Reading a nanobody interface on a DUF4177 protein

The binder covers a surface of helix, strands and loops, where greasy side chains lie among charged ones. The target is a DUF4177 domain-containing protein from Chloroflexota, and the binder is a nanobody.

Target: MTKWEYMYAKAYKEKIEEINGKDVGVFKPQGFLGGIMEGQPEVSEFLEKSGQDGWEVVGICPASEGASYWRLILKRPIS

Starting nanobody: QVQLVESGGGLVQAGDSLRVSCAGSGFTFKEYSMGWFRQAPGKEREFVASINLYFVINYADSVRGRFTISRDNAESMMYLQMNSLKPEDTAVYYCAAWRGLTLSRDRLSEVNYWGQGTQVTVSS

This is the structural model for those sequences.
């Protein structure tokens, strides 16, 4: 019997910001004025890795947060 | 050769804190999702906490607010800070690594690597 699980992602432009309502990545400060964001994928990288884990995109939509925000809905079978 | 090695377990009193660690070697740590599971005598291994490769964190309801998971990819380490420990937290704690973004209870066979476990005992 196939059942489905879902993943909801929010993106800003080409970067994934949230997965299932939780922030993606961690900011690592480097020096006084800068730092790096570790663990925040671009949408293309996210889709490639999600596909390898059996996820299929089933929808996208604009997000209400503003012009460059959008959401992705993915599903995969529960095994 | 892949290894996950837990450390930091021990005997503590109820209400105490304890930090357990998991050292990974033999694989590209940052490309894996990581998690903690525990097993008490006579019980099935149960999920405690996870931190995936994108730093998305999940906790079992029984530990939420008391336990904190973290990872340091530069040092290939994962940690579990356990505060306000209770006797029911007594178990062998295992670290786990898998390539997927999530690991449901029904998909434990997808764990690529398990550690040997570290005993945590909480006395009243």
């Amino acid at each position: 019997m196939t059942k489905w699980e879902y993943m909801y992602a929010k993106a800003y432009k080409e970067k994934i910001e949230e997965i299932n309502g939780k922030d993606v990545g961690v900011f690592k400060p480097q020096g006084f004025l800068g730092g790096i964001m570790e663990g925040q994928p671009e949408v293309s990288e996210f889709l490639e890795k999600s596909g390898q884990d059996g996820w299929e995109v089933v929808g996208i939509c604009p997000a209400s947060e503003g012009a460059s925000y959008w959401r992705l809905i993915l599903k995969r079978p529960i095994s | 050769q892949v290894q996950l090695v837990e450390s930091g377990g021990g005997l503590v009193q109820a209400g105490d804190s304890l930090r357990v660690s998991c050292a990974g070697s033999g694989f590209t740590f940052k490309e894996y999702s990581m998690g903690w599971f525990r097993q008490a005598p006579g019980k099935e291994r149960e999920f405690v906490a996870s931190i995936n490769l994108y730093f998305v964190i999940n906790y079992a309801d029984s530990v939420r607010g008391r336990f904190t998971i973290s990872r340091d990819n530069a040092e290939s380490m994962m940690y579990l800070q356990m505060n306000s420990l209770k006797p029911e937290d007594t178990a062998v704690y295992y670290c786990a690594a898998w390539r997927g973004l999530t690991l449901s209870r029904d998909r434990l066979s997808e764990v690529n690597y398990w550690g040997q476990g570290t005993q945590v005992t909480v006395s009243s």

Numbering runs sequentially along each chain, without an antibody scheme. Every structure and change in binding described here is computed, not measured. Each trial puts mutations into the template, meaning the best nanobody so far.

1. Problem: Binder N58, in CDR2, hydrogen-bonds to K22 on a target loop. What would you expect from N58T? Solution: Expect roughly unchanged binding, so the template stays. The shorter threonine only grazes K22, which suggests that this hydrogen bond contributes little.

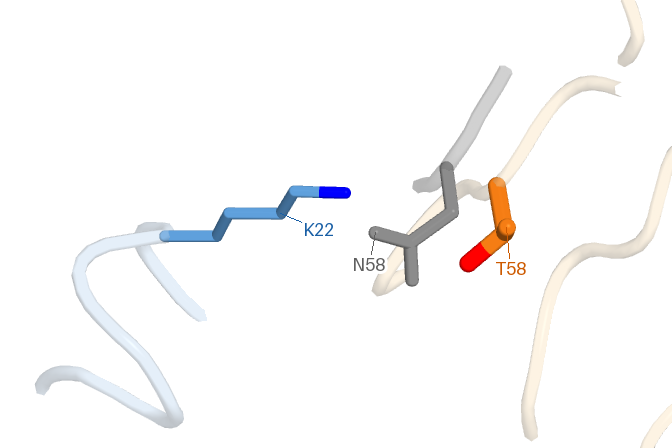
N58T beside target K22, with the old side chain gray, the new one orange and the target's residues blue. Each close-up shows one of several predicted models, with close polar atoms joined by dashes; the text goes by what most predictions agree on, which may be fewer bonds.

2. Problem: Binder L101, in CDR3, rests against target M7, F46 and S50, and its backbone hydrogen-bonds to target D53. How would you evaluate L101S? Solution: Predicted affinity decreases sharply, and no reliable pose emerges. Serine is probably too small and polar to cover the methionine and phenylalanine.

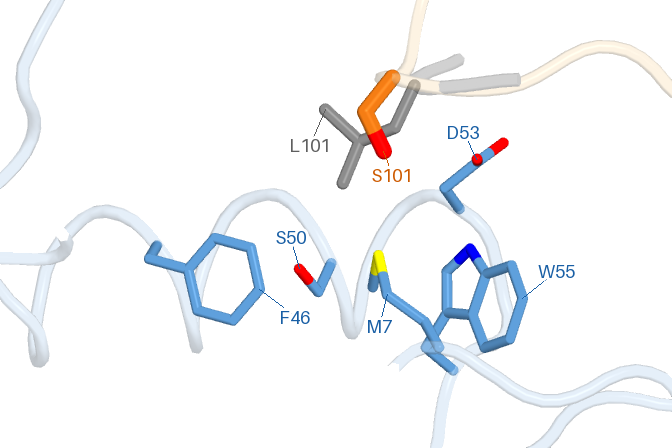
L101S laid onto the template's pose, with target M7, F46, S50, D53 and W55.

3. Problem: What's L101K likely to do to binding, in place of that same leucine against target M7, F46 and S50? Solution: Likely diminish it greatly, with no dependable placement of the binder. Lysine has length to offer, but it would probably bury a charge on a greasy patch.

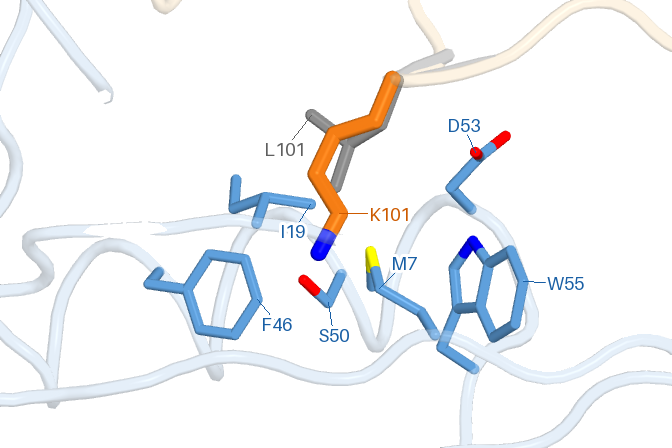
L101K laid onto the template's pose, with target M7, I19, F46, S50, D53 and W55.

4. Problem: Binder L53, in CDR2, grazes target G39 and K49. Binder R107, in CDR3, forms a salt bridge with target E5, lies against the like-charged R76 and hydrogen-bonds to the P77 backbone. Is L53F+R107M an upgrade? Solution: No, it's a predicted downgrade. F53 settles against target K49, but M107 finds no lasting contact. Losing arginine's polar bonds is a plausible cause, though neither mutation is tested alone.

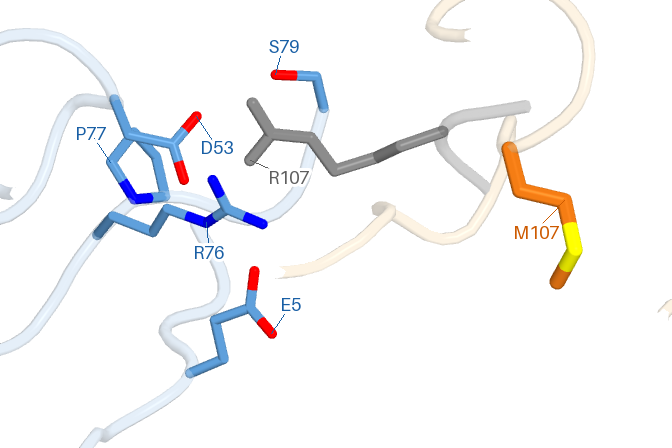
R107M with target E5, D53, R76, P77 and S79.

5. Problem: Binder L53 only brushes the target, and R105 in CDR3 has no steady partner. What would you expect from L53F+R105Q? Solution: Expect about the same binding, leaving the template in place. F53 again meets target K49, Q105 stays unengaged, and binder L101 loses its backbone bond to target D53. F53 seems tolerable, which strengthens the suspicion against R107M in trial 4.

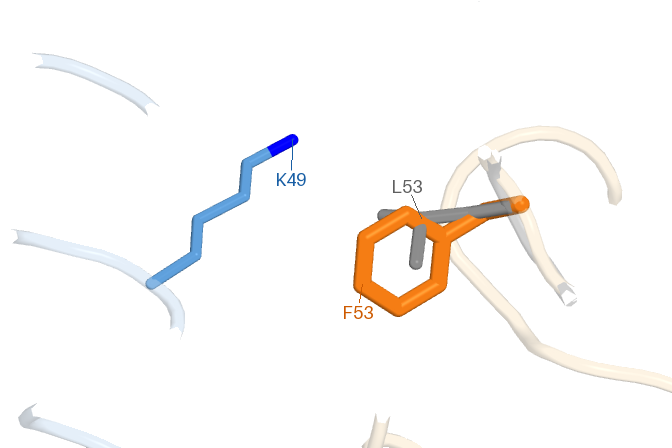
L53F beside target K49.

6. Problem: In CDR2, binder Y54 nestles among target I19, V24, P41 and F46 and shares a backbone hydrogen bond with G25. The backbone of binder I57 bonds to target K22. How does Y54R+I57S affect affinity? Solution: Predicted affinity falls steeply, and the pose becomes uncertain. Arginine seems ill suited to those hydrophobic neighbors, but I57S may share the blame.

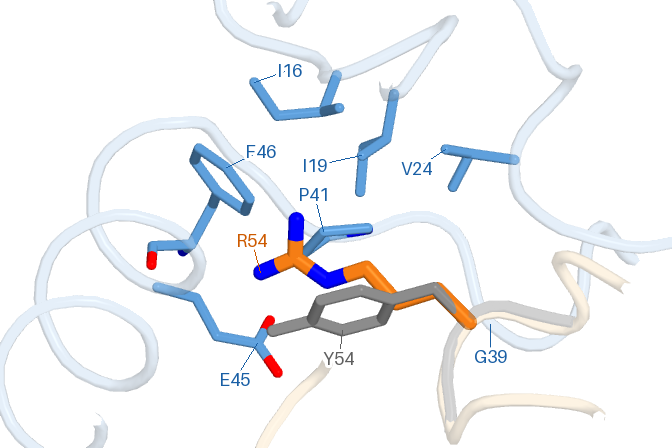
Y54R laid onto the template's pose, with target I16, I19, V24, G39, P41, E45 and F46.

7. Problem: Binder F55, in CDR2, lies across target G25, V26, E38 and G39. What's F55L likely to do to binding? Solution: Likely weaken it severely, with no trustworthy pose. Glycines leave the backbone exposed, and a flat ring probably covers that surface better than a branched leucine can.

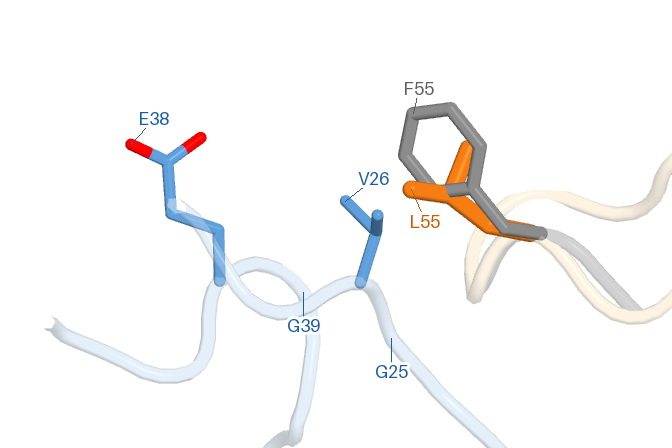
F55L with target G25, V26, E38 and G39.

8. Problem: Binder L101 touches target M7, F46 and S50 and makes a backbone bond to D53. Is L101I an upgrade? Solution: Yes, it's a predicted upgrade, and it enters the template. Isoleucine keeps all those contacts and adds target K49. It is hydrophobic like leucine, and its earlier branch may fit the helix more closely.

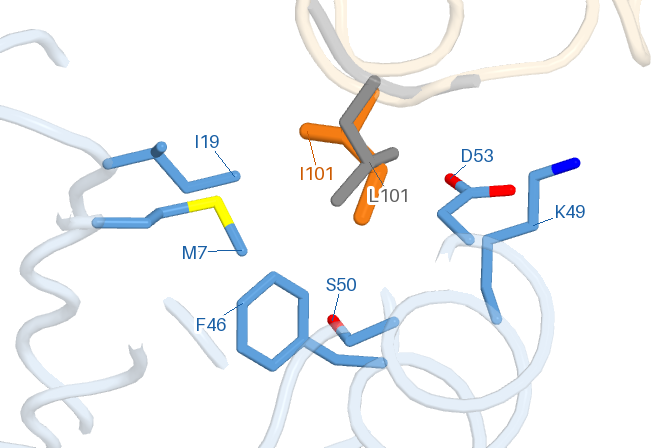
L101I with target M7, I19, F46, K49, S50 and D53.

9. Problem: Binder F55 spans target G25, V26, E38 and G39. What would you expect from F55H? Solution: Expect much weaker binding. Histidine still touches the first three but loses G39. Flatness alone seems insufficient, and the size and hydrophobicity of the ring probably matter too.

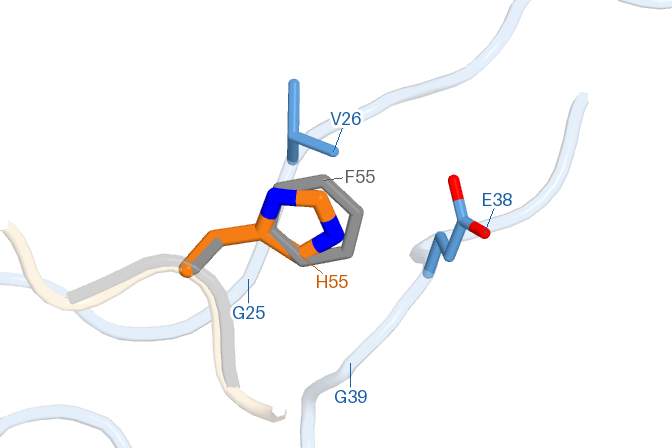
F55H with target G25, V26, E38 and G39.

10. Problem: Neither W98 nor R105, both in the binder's CDR3, holds a steady target contact. How would you evaluate W98R+R105G? Solution: Predicted affinity increases, and both mutations join the template. R98 forms a salt bridge with target D53, despite the nearby positive charge of target R76, while G105 stays unengaged. Binder R107 gains target I78, binder I101 loses F46, and binder R99 loses a backbone bond to K49. The salt bridge is the likeliest benefit, although this trial cannot separate the two mutations.

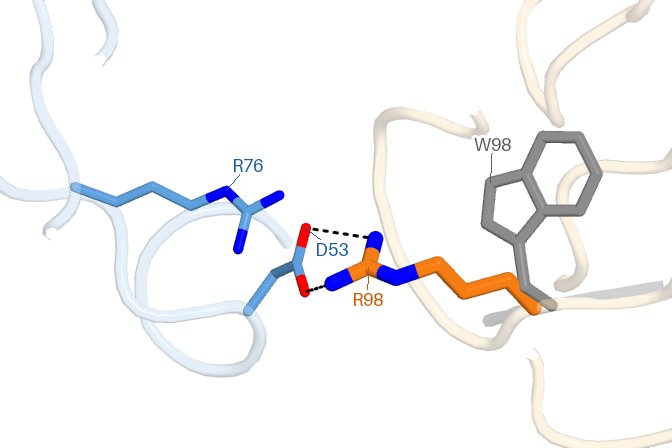
W98R with target D53 and R76.

11. Problem: Binder G100, in CDR3, just brushes target D53. What's G100L likely to do to binding? Solution: Likely diminish it drastically, as no convincing pose is found. There may be no room for a side chain beside the helix, or the loop may need a bend that glycine makes easily.

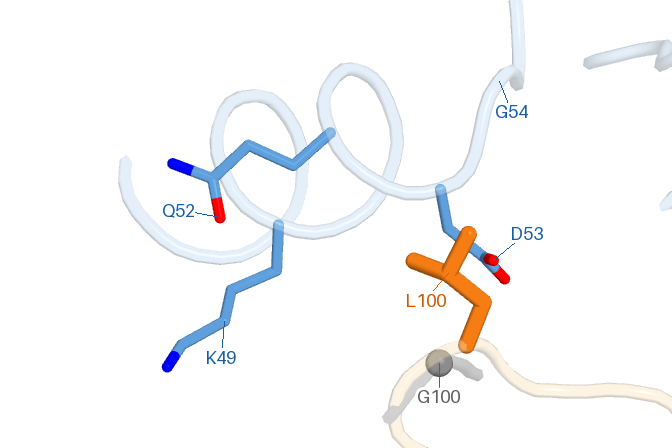
G100L laid onto the template's pose, with target K49, Q52, D53 and G54.

12. Problem: Binder F55 covers target G25, V26, E38 and G39, and binder N58 hydrogen-bonds to K22. Is F55W+N58D an upgrade? Solution: No, the prediction is a downgrade. D58 gains a salt bridge with target K22, but W55 trades E38 and G39 for K28, and the binder's framework N73 loses its hydrogen bond to E38. The bulkier ring may sit poorly, though its effect is not isolated.

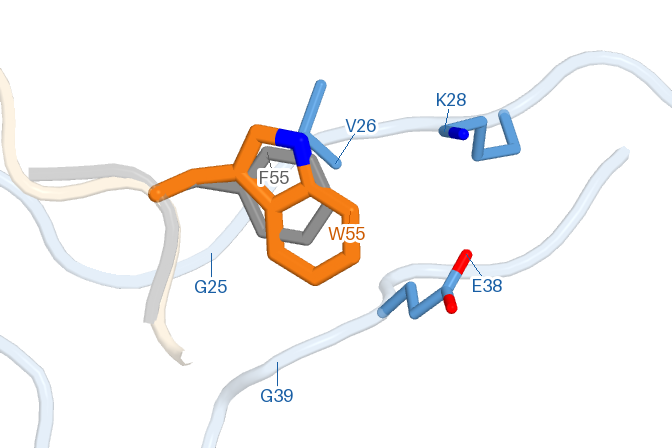
F55W with target G25, V26, K28, E38 and G39.

13. Problem: Binder N58 still holds its hydrogen bond to target K22. What would you expect from N58Q? Solution: Expect little change in binding, so asparagine stays. Like threonine, glutamine hardly reaches K22, again implying that this bond is dispensable.

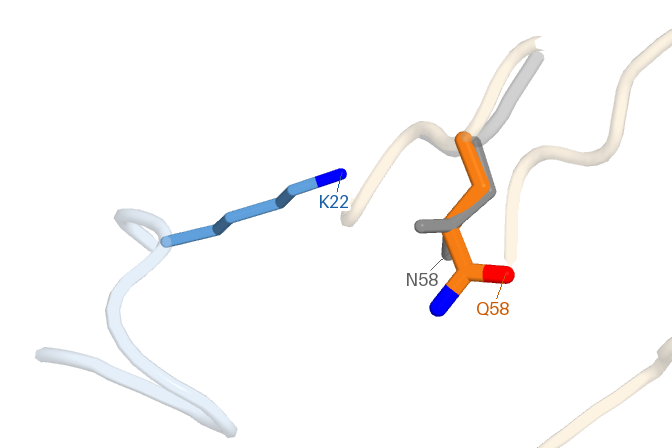
N58Q beside target K22.

14. Problem: Binder F55 lies over target G25, V26, E38 and G39, while its neighbor V56 leans on target K22 and V24. How does F55P+V56F affect affinity? Solution: Predicted affinity drops heavily, leaving no credible pose. Proline removes the aromatic face and constrains the backbone, while F56 may crowd the target loop. Either could be responsible.

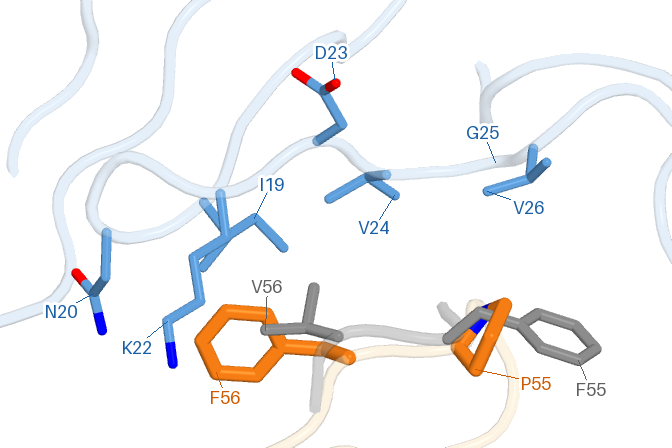
F55P+V56F with target I19, N20, K22, D23, V24, G25 and V26.

15. Problem: Binder Y54 sits among target I19, V24, P41 and F46, and binder I101 touches M7, K49 and S50. What's Y54W+I101Q likely to do to binding? Solution: Likely diminish it. W54 keeps the backbone bond to target G25 and gains G39 and K49, but loses V24. Q101 hydrogen-bonds to target S50 but leaves K49. A shifted ring or a more polar residue at 101 could each account for the decline.

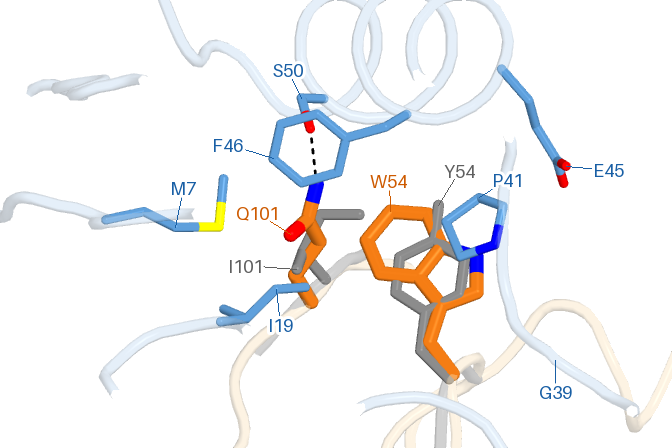
Y54W+I101Q with target M7, I19, G39, P41, E45, F46 and S50.

16. Problem: Binder Y54 meets target I19, V24, P41 and F46, with its backbone bonded to G25. Is Y54F an upgrade? Solution: No, it's a modelled downgrade. Phenylalanine keeps all these contacts and adds target K49, so the contacts don't explain the loss. Tyrosine's hydroxyl appears to matter even without an identified partner.

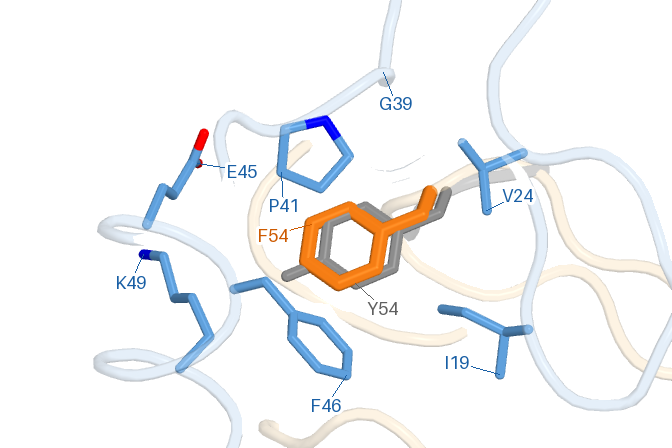
Y54F with target I19, V24, G39, P41, E45, F46 and K49.

17. Problem: Binder R99, in CDR3, sits near K49 on the target helix, and both are positive. What would you expect from R99N? Solution: Expect stronger binding, and N99 is carried into the template. It hydrogen-bonds to K49, which also gains a bond to the backbone of binder E31 in CDR1 and packing from binder L53. Replacing repulsion with a neutral acceptor probably lets the binder close around this lysine.

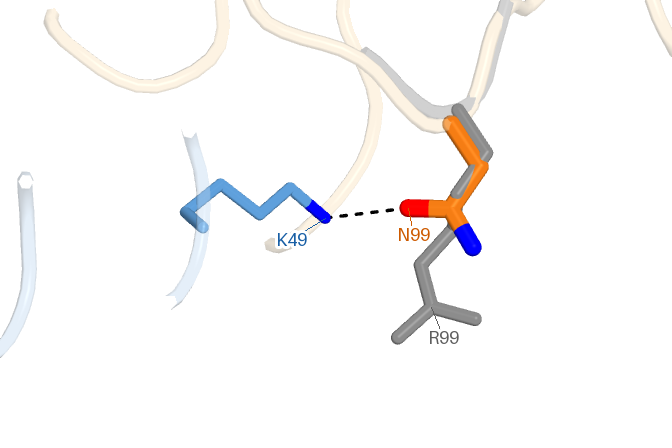
R99N beside target K49.

18. Problem: Binder R98 forms a salt bridge with target D53, close to target R76. How would you evaluate the reversion R98W? Solution: Predicted affinity decreases. Tryptophan makes no lasting contact, and binder R107 loses target I78, although binder I101 regains F46. Because G105 remains, this isolates position 98 and supports crediting arginine in trial 10.

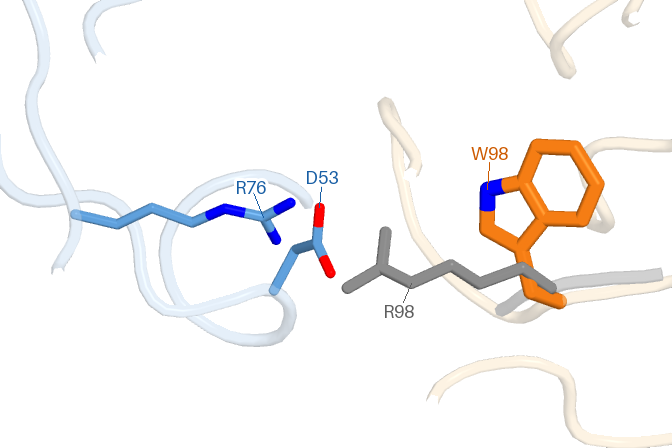
R98W with target D53 and R76.

19. Problem: With binder R98 paired to target D53, what's R98P likely to do to binding? Solution: Likely diminish it greatly. The salt bridge disappears, as do the bonds from binder E31 and N99 to target K49 and the contact of binder R107 with I78. Beyond removing the charge, proline probably distorts CDR3.

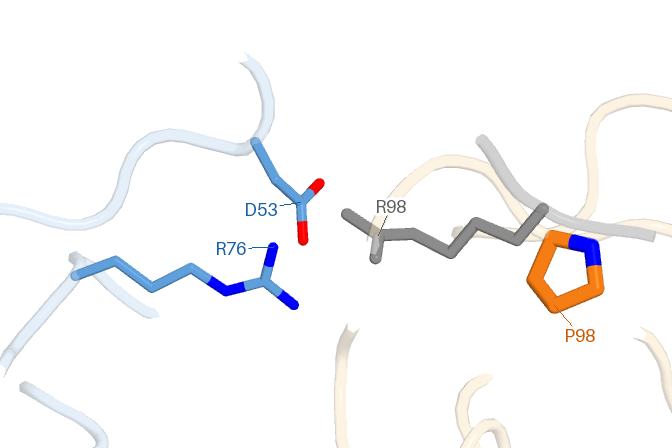
R98P with target D53 and R76.

The best design overall comes from trial 17 and carries W98R+R99N+L101I+R105G. It is predicted to bind far better than the starting nanobody, with a confidently modelled interface.

Final nanobody: QVQLVESGGGLVQAGDSLRVSCAGSGFTFKEYSMGWFRQAPGKEREFVASINLYFVINYADSVRGRFTISRDNAESMMYLQMNSLKPEDTAVYYCAARNGITLSGDRLSEVNYWGQGTQVTVSS

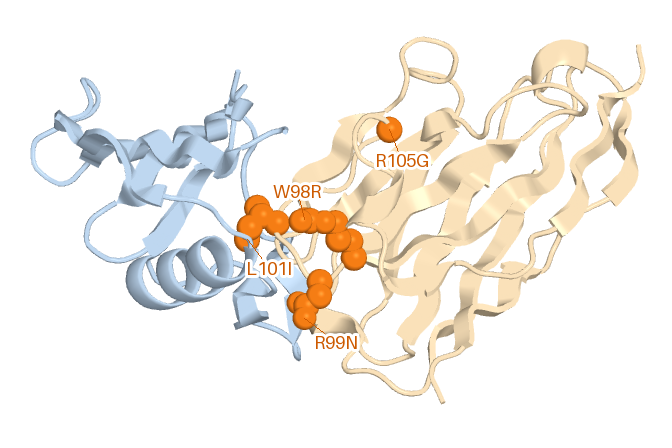
The whole final complex, with the target pale blue, the binder pale orange and side chains that differ from the start as orange spheres.

So what does this target want? In CDR2, the predictions favor tyrosine at 54, against target I19, V24, P41 and F46, and phenylalanine at 55, across G25, V26, E38 and G39. Even close relatives fare worse at both positions, whereas 58 accepts other neutral polar residues.

In CDR3, they favor arginine at 98 for target D53, neutral asparagine at 99 for K49, glycine at 100, and hydrophobic isoleucine at 101 against M7, K49 and S50. Arginine at 107, which ends up contacting target P77 and I78, also seems worth keeping, on less direct evidence.

The predictions argue against a positive charge at 99, bulk at 100, polar or charged side chains at 101, and proline at 98.